# Substitutions in a minibinder against a putative quinol monooxygenase

The target is a putative quinol monooxygenase from an unclassified Sulfitobacter.

Target sequence: MTAIVAIARILPRHGQFDHVLAAVEKLADESRRETGCDRYEVYLSAASGQDILIHEIWRSAADLKAHGQTPHVALFKTAISSCAEVEVDKFPQAQRL

Starting binder sequence: PLTGEQRRRFPILATILGHIRRALAAAEADGDEEFARSLRRMIDKVLRFFLTPDELAEYRRAQ

Backbone model:
């Protein structure tokens, strides 16, 4: 199994930061409980004060796919659909040597 | 790559960049230039998320 690193950047629209952050925190709480989740950490940008970054590590591509099919991801997407822009980058975790 | 001093100042950034840079090294070794380019863009986005413009200039000067 190859672990997957995901980096999500979430850019709340004007006036939406508190709503979006609350939705992200709820998503993070549920996501950390998933068996396939090795890391799910939320960071706020000191530079912008509005941007949110999530650093995720999933045990496998299958676990990440399963995460995307959960009710809590669906609820998150609905909660922020008109309130934020989201960009997700994913790549396999390379071995440390 | 971050210097030892930069790693001490930005431990979270160092962790995230470490994951991306290891993937970048693998992509370069495989000759996967499209993926390598996407990882380099990702490094830039992460740096801009964590660093102010002055801190970014300092980071780039130390490279």

All structures and binding outcomes here are computed predictions, and none has been measured.

## Trial 1: Phe49Arg

Binder Phe49, in helix 3, lies against target Tyr43, Leu44, Ser45, Asp51, Ile52 and Leu53, with a backbone hydrogen bond to Ser45. For this binder, Phe49Arg is predicted to hinder binding severely. No reliable bound arrangement emerges, probably because this partly nonpolar site accommodates a charge poorly. The starting sequence remains the working design.

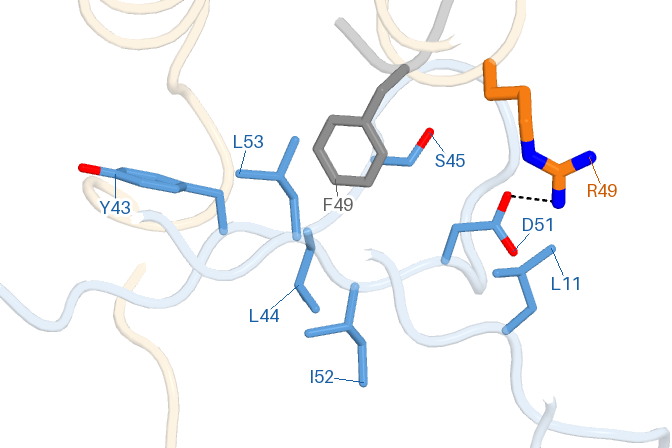
Phe49Arg, with the old side chain in gray, the new one in orange, and target residues including Tyr43, Ser45 and Leu53 in blue. Each close-up shows one of several predicted models, with close polar atoms joined by dashes; a bond that most other predictions lack is treated as absent in the text.

## Trial 2: Arg22Gly/Ala23Lys

In binder helix 2, Arg22 meets the like-charged target Arg96, and Ala23 touches target Phe91. When Arg22Gly/Ala23Lys is modeled, the complex is greatly destabilized. The binder cannot be placed with confidence, and the pair is dropped. Glycine may weaken the helix, lysine may crowd target Phe91, or both.

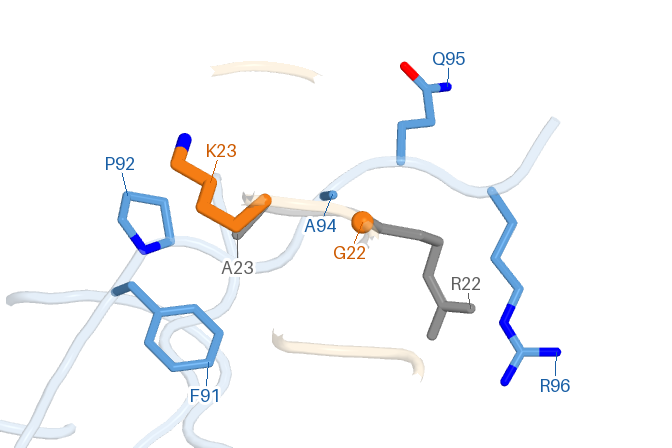
Arg22Gly/Ala23Lys near target Phe91, Pro92 and Arg96.

## Trial 3: His19Gln/Arg60Lys

Binder His19, in helix 2, contacts target Val5, Phe91 and Gln93, hydrogen bonding to the last. Binder Arg60, in helix 4, has no lasting target contact. For the His19Gln/Arg60Lys variant, the predicted strength of binding grows.

Gln19 stays against target Val5 and Phe91 but hydrogen bonds to target His55 instead. Binder Ile12 also reaches His55, and binder Phe50 reaches target Leu53. The flexible amide is the likelier cause, although neither substitution is tested alone. Both enter the working design.

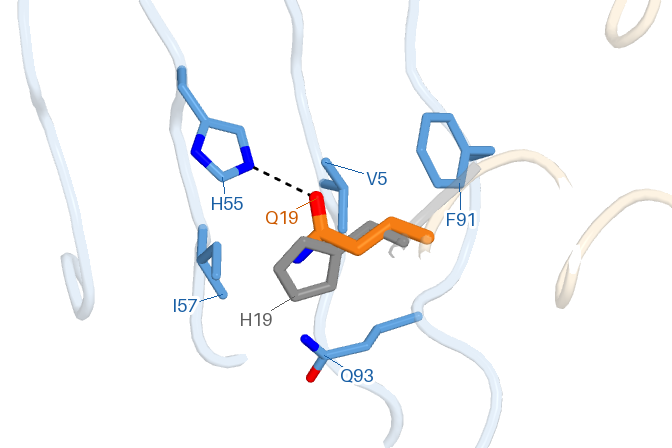
His19Gln among target Val5, His55, Phe91 and Gln93.

## Trial 4: Ser38Gln/Val46Thr

In binder helix 3, Ser38 has no consistent target partner, while Val46 rests on target Ile7. For this binder, Ser38Gln/Val46Thr is predicted to be roughly binding-neutral. Gln38 finds no partner either, and Thr46 only grazes Ile7, suggesting that this contact can loosen at little cost. Neither is kept.

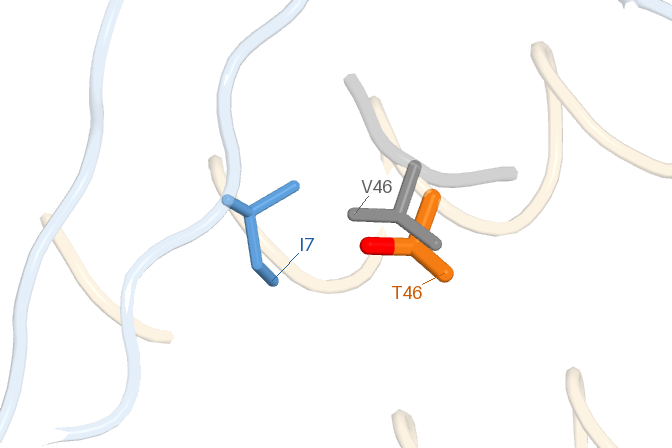
Val46Thr beside target Ile7.

## Trial 5: Val46Thr

Val46Thr alone swaps a methyl for a hydroxyl where the binder meets target Ile7. In the model, the stability of the complex is essentially unaffected. Thr46 now hydrogen bonds to target Arg9, though that bond is absent in trial 4. Threonine's valine-like shape may better explain the tolerance. The working design retains valine.

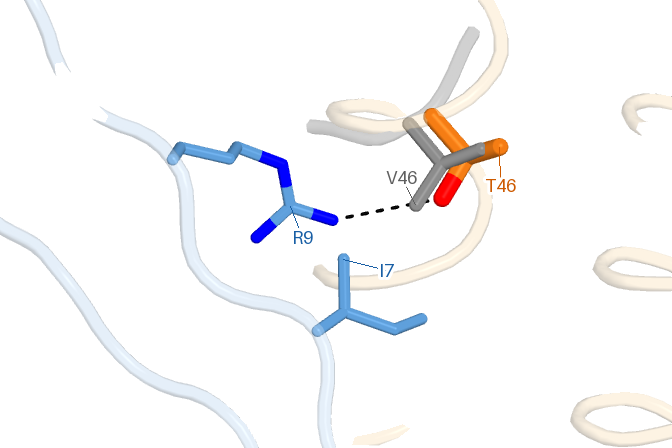
Val46Thr with target Ile7 and Arg9.

## Trial 6: Ile12Met/Arg22Glu

In binder helix 2, Ile12 touches target Tyr43 and His55, and Arg22 lies against target Arg96. For the Ile12Met/Arg22Glu variant, the computed strength of binding shrinks. Glu22 forms a salt bridge with Arg96, while Met12 keeps Tyr43 but loses His55. The lost packing may outweigh the improved charge pairing, but their effects are not separated. Both are discarded.

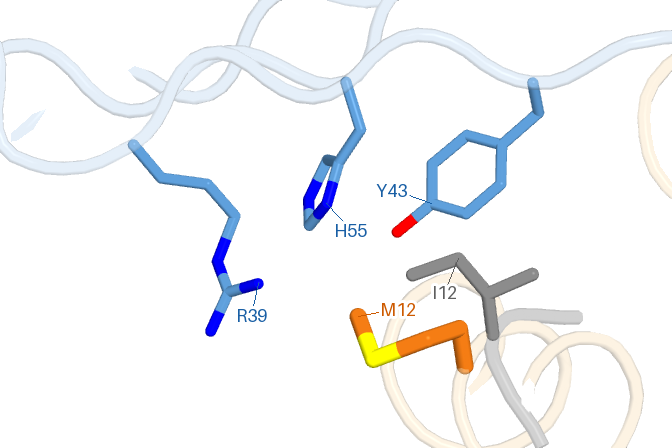
Ile12Met near target Arg39, Tyr43 and His55.

## Trial 7: Thr52Ser

Thr52, in a binder loop, just brushes target Ala47. Thr52Ser is expected to be about neutral for binding. Serine makes the same faint contact, and binder Lys45 settles against target Glu87. The threonine methyl appears dispensable, but the working design stays unchanged.

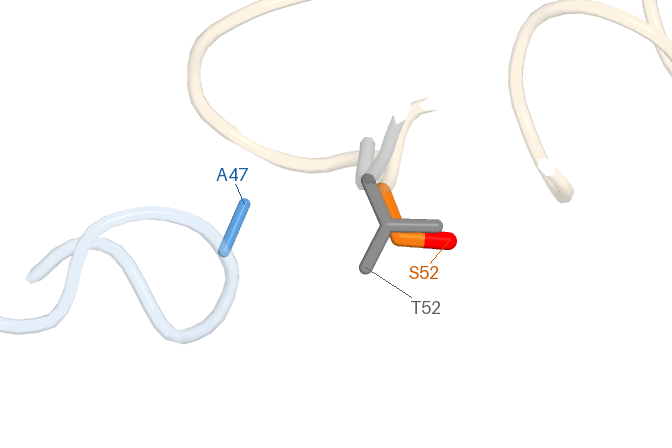
Thr52Ser beside target Ala47.

## Trial 8: Ile12Tyr/Lys45Tyr

Binder Ile12 contacts target Tyr43 and His55. Binder Lys45, in helix 3, lies against the like-charged target Arg9 and forms salt bridges with target Glu87 and Asp89. When Ile12Tyr/Lys45Tyr is modeled, the complex is destabilized.

Tyr12 retains only Tyr43, and Tyr45 only Arg9. Binder Phe50 leaves target Leu53, although binder Met42 reaches target Ile7 and binder Phe49 gains a backbone hydrogen bond to target Ala46. Losing the salt bridges or the His55 packing could account for the decline. The pair is not kept.

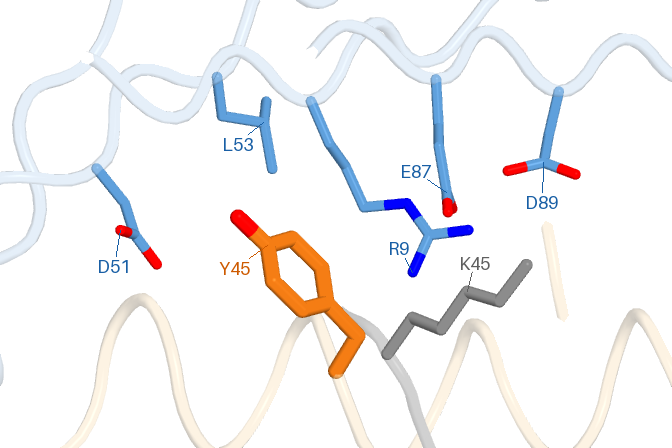
Lys45Tyr near target Arg9, Glu87 and Asp89.

## Trial 9: Phe50Met

Binder Phe50, in helix 3, leans on target Leu53. For the Phe50Met variant, predicted binding strength shrinks sharply.

Met50 holds no stable contact, and the binder shifts. Its Leu13, Arg41 and Met42 engage target Tyr43, Asp89 and Ile7, respectively, but its Ile12 and Gln19 lose target His55, and Gln19 also leaves target Val5. The ring may help set the binder's orientation, and it stays.

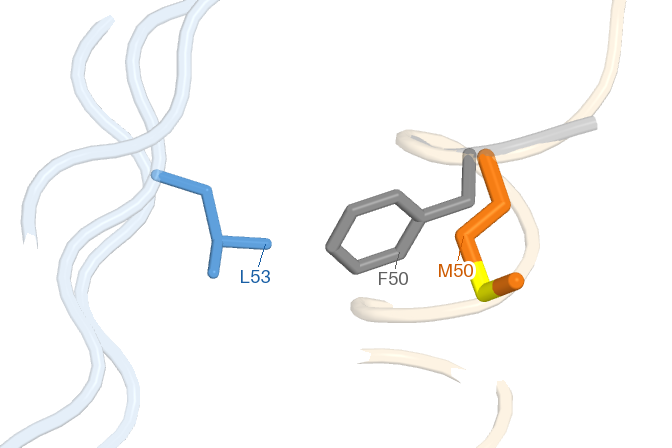
Phe50Met beside target Leu53.

## Trial 10: Asp30Arg

Binder Asp30, in helix 2, makes no persistent target contact. For this binder, Asp30Arg is computed to be essentially binding-neutral. Arg30 also stays clear of the target, which probably explains why the charge reversal is tolerated. Binder Phe10 picks up target Ala46, but the substitution is not carried forward.

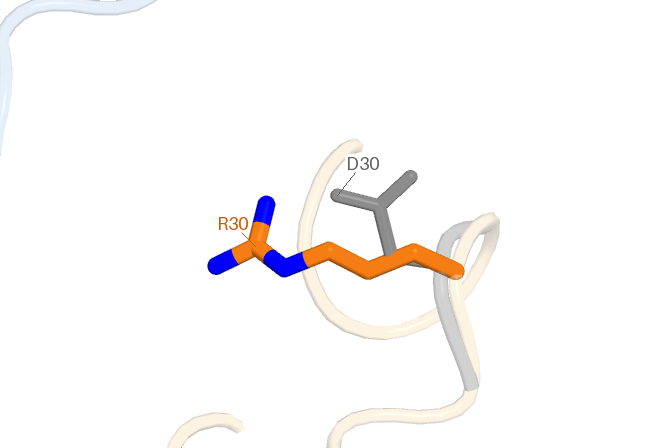
Asp30Arg, with no target residue near enough to draw.

## Trial 11: Ile16Leu/Gln19Ile

In binder helix 2, Ile16 sits against target His55, while Gln19 hydrogen bonds to that histidine and touches target Val5 and Phe91. When Ile16Leu/Gln19Ile is modeled, the complex is strongly destabilized.

Both new side chains preserve the packing, but isoleucine cannot make the hydrogen bond. Binder Ile12 loses His55 and binder Phe50 loses target Leu53, while binder Met42 gains target Ile7. The missing bond is a plausible cause, as is leucine's different branching. Neither is kept.

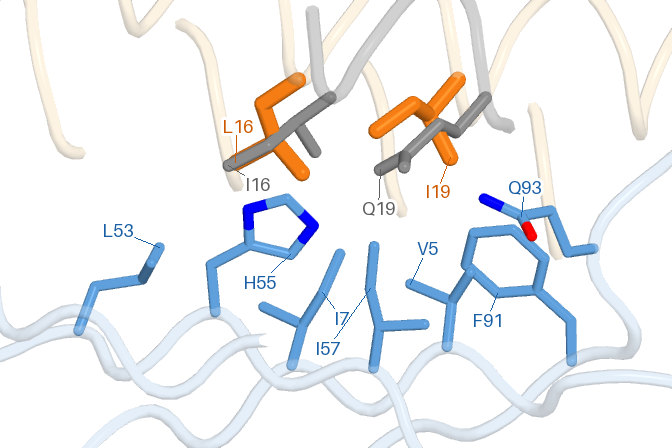
Ile16Leu/Gln19Ile among target Val5, Ile7, His55 and Phe91.

## Trial 12: Phe10Leu/Gln19Glu

Phe10, in a binder loop, has no regular target partner, whereas binder Gln19 engages target Val5, Phe91 and His55. For the Phe10Leu/Gln19Glu variant, predicted binding strength persists at about the same level.

Leu10 remains unengaged, and binder Ile12 loses His55. Glu19 reproduces glutamine's packing and hydrogen bond, suggesting that an acceptor of this shape serves whether charged or neutral. The working design is unchanged.

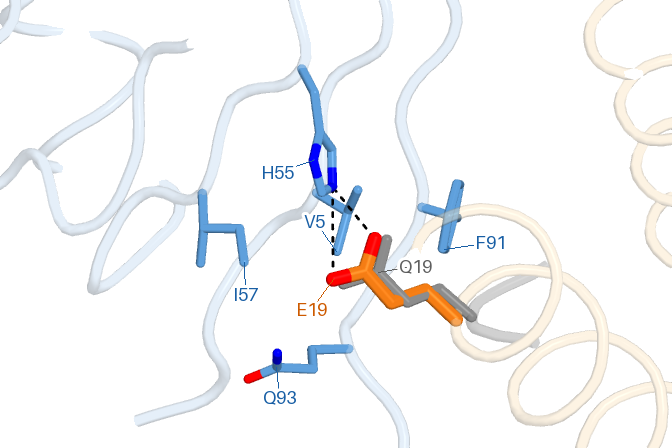
Gln19Glu with target Val5, His55 and Phe91.

## Trial 13: Phe50Tyr

Phe50Tyr adds a hydroxyl to the binder ring that contacts target Leu53. The substitution is predicted to hinder binding. Tyr50 only skims target Tyr43, Leu44, Ala46, Ala47 and Leu53. Despite new contacts elsewhere, binder Phe49 loses Tyr43. The hydroxyl may keep the ring from seating properly, and phenylalanine is retained.

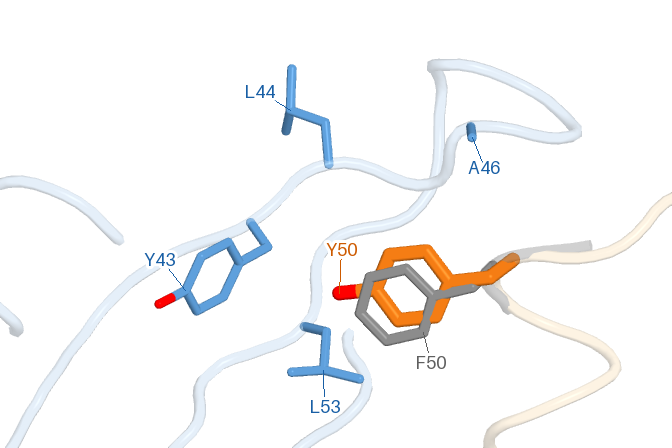
Phe50Tyr near target Tyr43, Leu44, Ala46 and Leu53.

## Trial 14: Gln19Tyr/Ala23Leu

Binder Gln19 and Ala23 both touch target Phe91, and Gln19 also engages target Val5 and His55. With Gln19Tyr/Ala23Leu, the modeled complex is much less stable.

The larger residues keep these contacts, including the His55 hydrogen bond. However, binder Phe35 and Leu39 lose target Phe91, and Phe35 also loses target Pro92. Added bulk on helix 2 probably pushes helix 3 away. The pair is dropped.

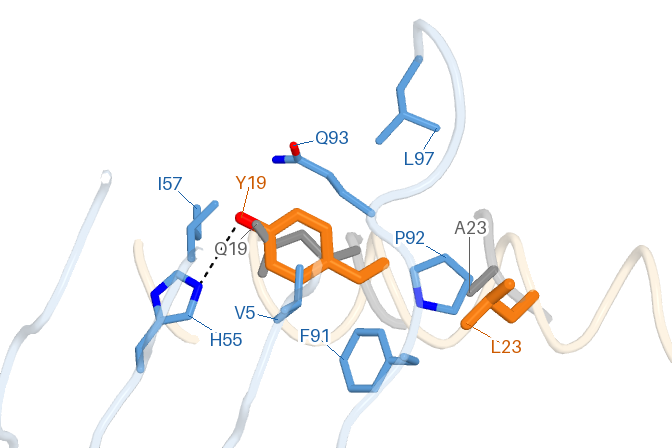
Gln19Tyr/Ala23Leu among target Val5, His55, Phe91 and Pro92.

## Trial 15: Ser38Gln

Ser38Gln alone lengthens a binder helix 3 side chain that has no lasting target contact. For this variant, computed binding strength remains about the same. As in trial 4, Gln38 gains no partner, so the position appears to contribute little. Serine stays.

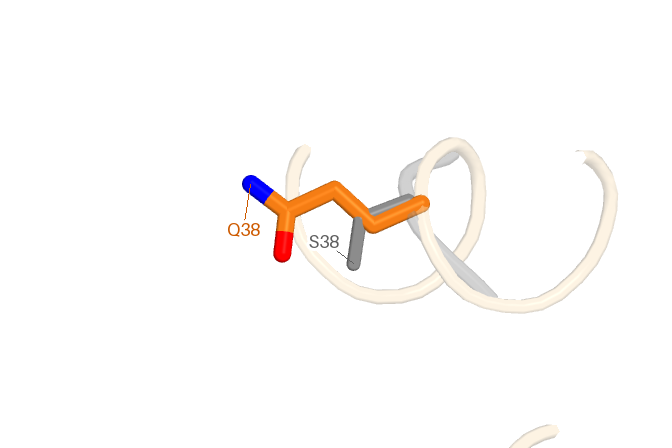
Ser38Gln, with no target residue within drawing range.

## Trial 16: Phe50Asn

Phe50Asn replaces the binder ring next to target Leu53 with a small amide. For this binder, the change is expected to hinder binding. Asn50 merely grazes target Ser45, Ala46, Ala47 and Leu53. Binder Phe49 trades target Tyr43 for Arg9, and binder Ile16 gains target Ile7 and Leu53. Asparagine probably cannot fill the ring's space, and it is not adopted.

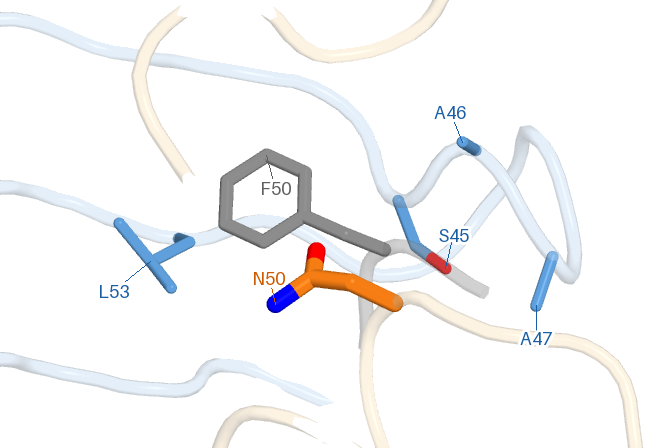
Phe50Asn near target Ser45, Ala46, Ala47 and Leu53.

## Trial 17: Ile20Trp

Binder Ile20, in helix 2, fits against target Ile7 and Phe91. When Ile20Trp is modeled, the complex is severely destabilized. No dependable binding geometry is found, so there are no contacts to explain the result, though the indole may simply be too large. The working design keeps isoleucine.

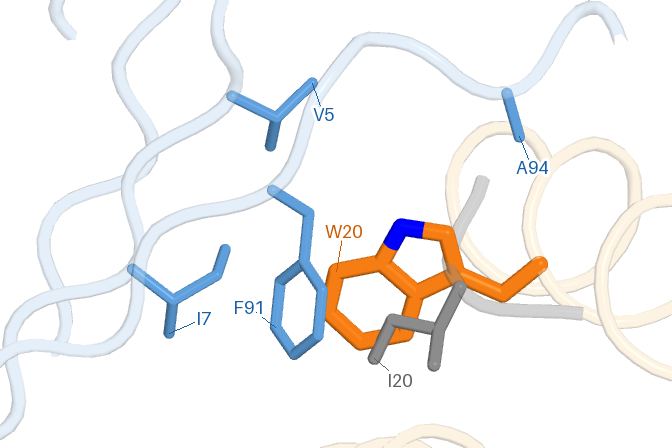
Ile20Trp with target Val5, Ile7 and Phe91.

## Trial 18: Ile20His/Phe49Met

Binder Ile20 touches target Ile7 and Phe91, while binder Phe49 covers target Tyr43 to Ser45 and Asp51 to Leu53. For the Ile20His/Phe49Met variant, the predicted strength of binding grows.

His20 hardly reaches Phe91. Met49 gives up target Tyr43 and Leu44 for Arg9, keeps the other contacts, and adds backbone-to-backbone hydrogen bonds with target Ala46 and Ala47. Binder Phe10 and Ile16 gain packing, whereas binder Lys45 loses its bridge to target Asp89 and binder Phe50 leaves target Leu53. Flexible methionine may let the backbone approach the target loop, although this trial alone cannot assign credit. Both enter the working design.

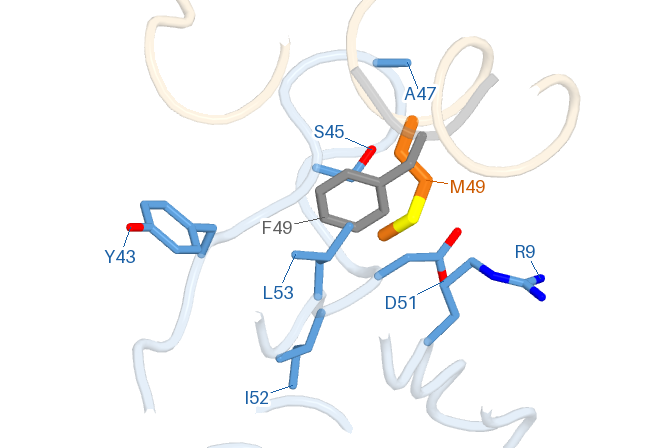
Phe49Met among target Arg9, Ser45, Ala47, Asp51 and Leu53.

## Trial 19: His20Ile

His20Ile returns the original residue to binder helix 2, where histidine only brushes target Phe91. For this binder, the reversion is predicted to help binding. Ile20 rests against Phe91, binder Val46 gains target Ile7, and binder Lys45 recovers its bridge to target Asp89. An aliphatic side chain apparently suits this nonpolar surface better, and it is kept.

The result differs from the trial 3 design only by Phe49Met, which isolates that substitution as a predicted gain.

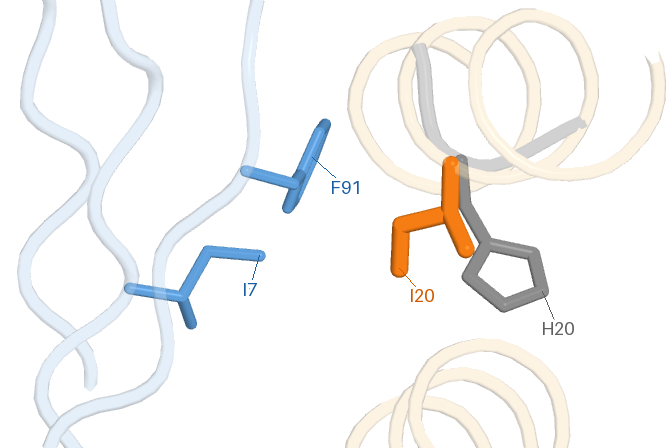
His20Ile beside target Ile7 and Phe91.

## The final design and what the target favors

The best design overall carries His19Gln/Phe49Met/Arg60Lys. It has a confidently modeled interface and is predicted to bind far better than the start.

Final binder sequence: PLTGEQRRRFPILATILGQIRRALAAAEADGDEEFARSLRRMIDKVLRMFLTPDELAEYKRAQ

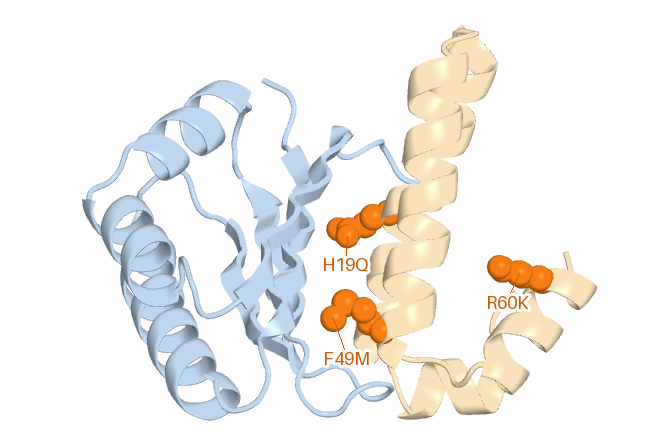
The whole final complex, with the target pale blue, the binder pale orange, and side chains that differ from the start as orange spheres.

The predictions favor closely fitting nonpolar side chains over the target's strands. Binder Ile12 and Ile16 together cover target Tyr43, His55, Ile7 and Leu53, while binder Ile20, Ala23, Phe35, Leu39 and Met42 surround target Phe91. At binder position 20, isoleucine is preferred to histidine and greatly preferred to tryptophan. Every replacement of binder Ile12, Ile16 or Ala23 fares worse, though each comes with a second substitution.

At binder position 49, the predictions favor methionine over phenylalanine, with backbone hydrogen bonds to the target's Ser45 to Ala47 loop, and strongly disfavor arginine. Binder position 50 does better with phenylalanine than with methionine, tyrosine or asparagine. That ring has no lasting target contact in the final complex, so its role may be to support the binder's shape.

Among polar contacts, the predictions favor glutamine at binder position 19, hydrogen bonded to target His55, and tolerate glutamate. Keeping binder Lys45 near target Asp89 also appears useful, though the evidence at both positions comes from paired substitutions. The changes tried at binder positions 10, 30, 38, 46 and 52 matter little. Extra bulk around target Phe91 is best avoided, as is gaining a salt bridge at the expense of existing packing.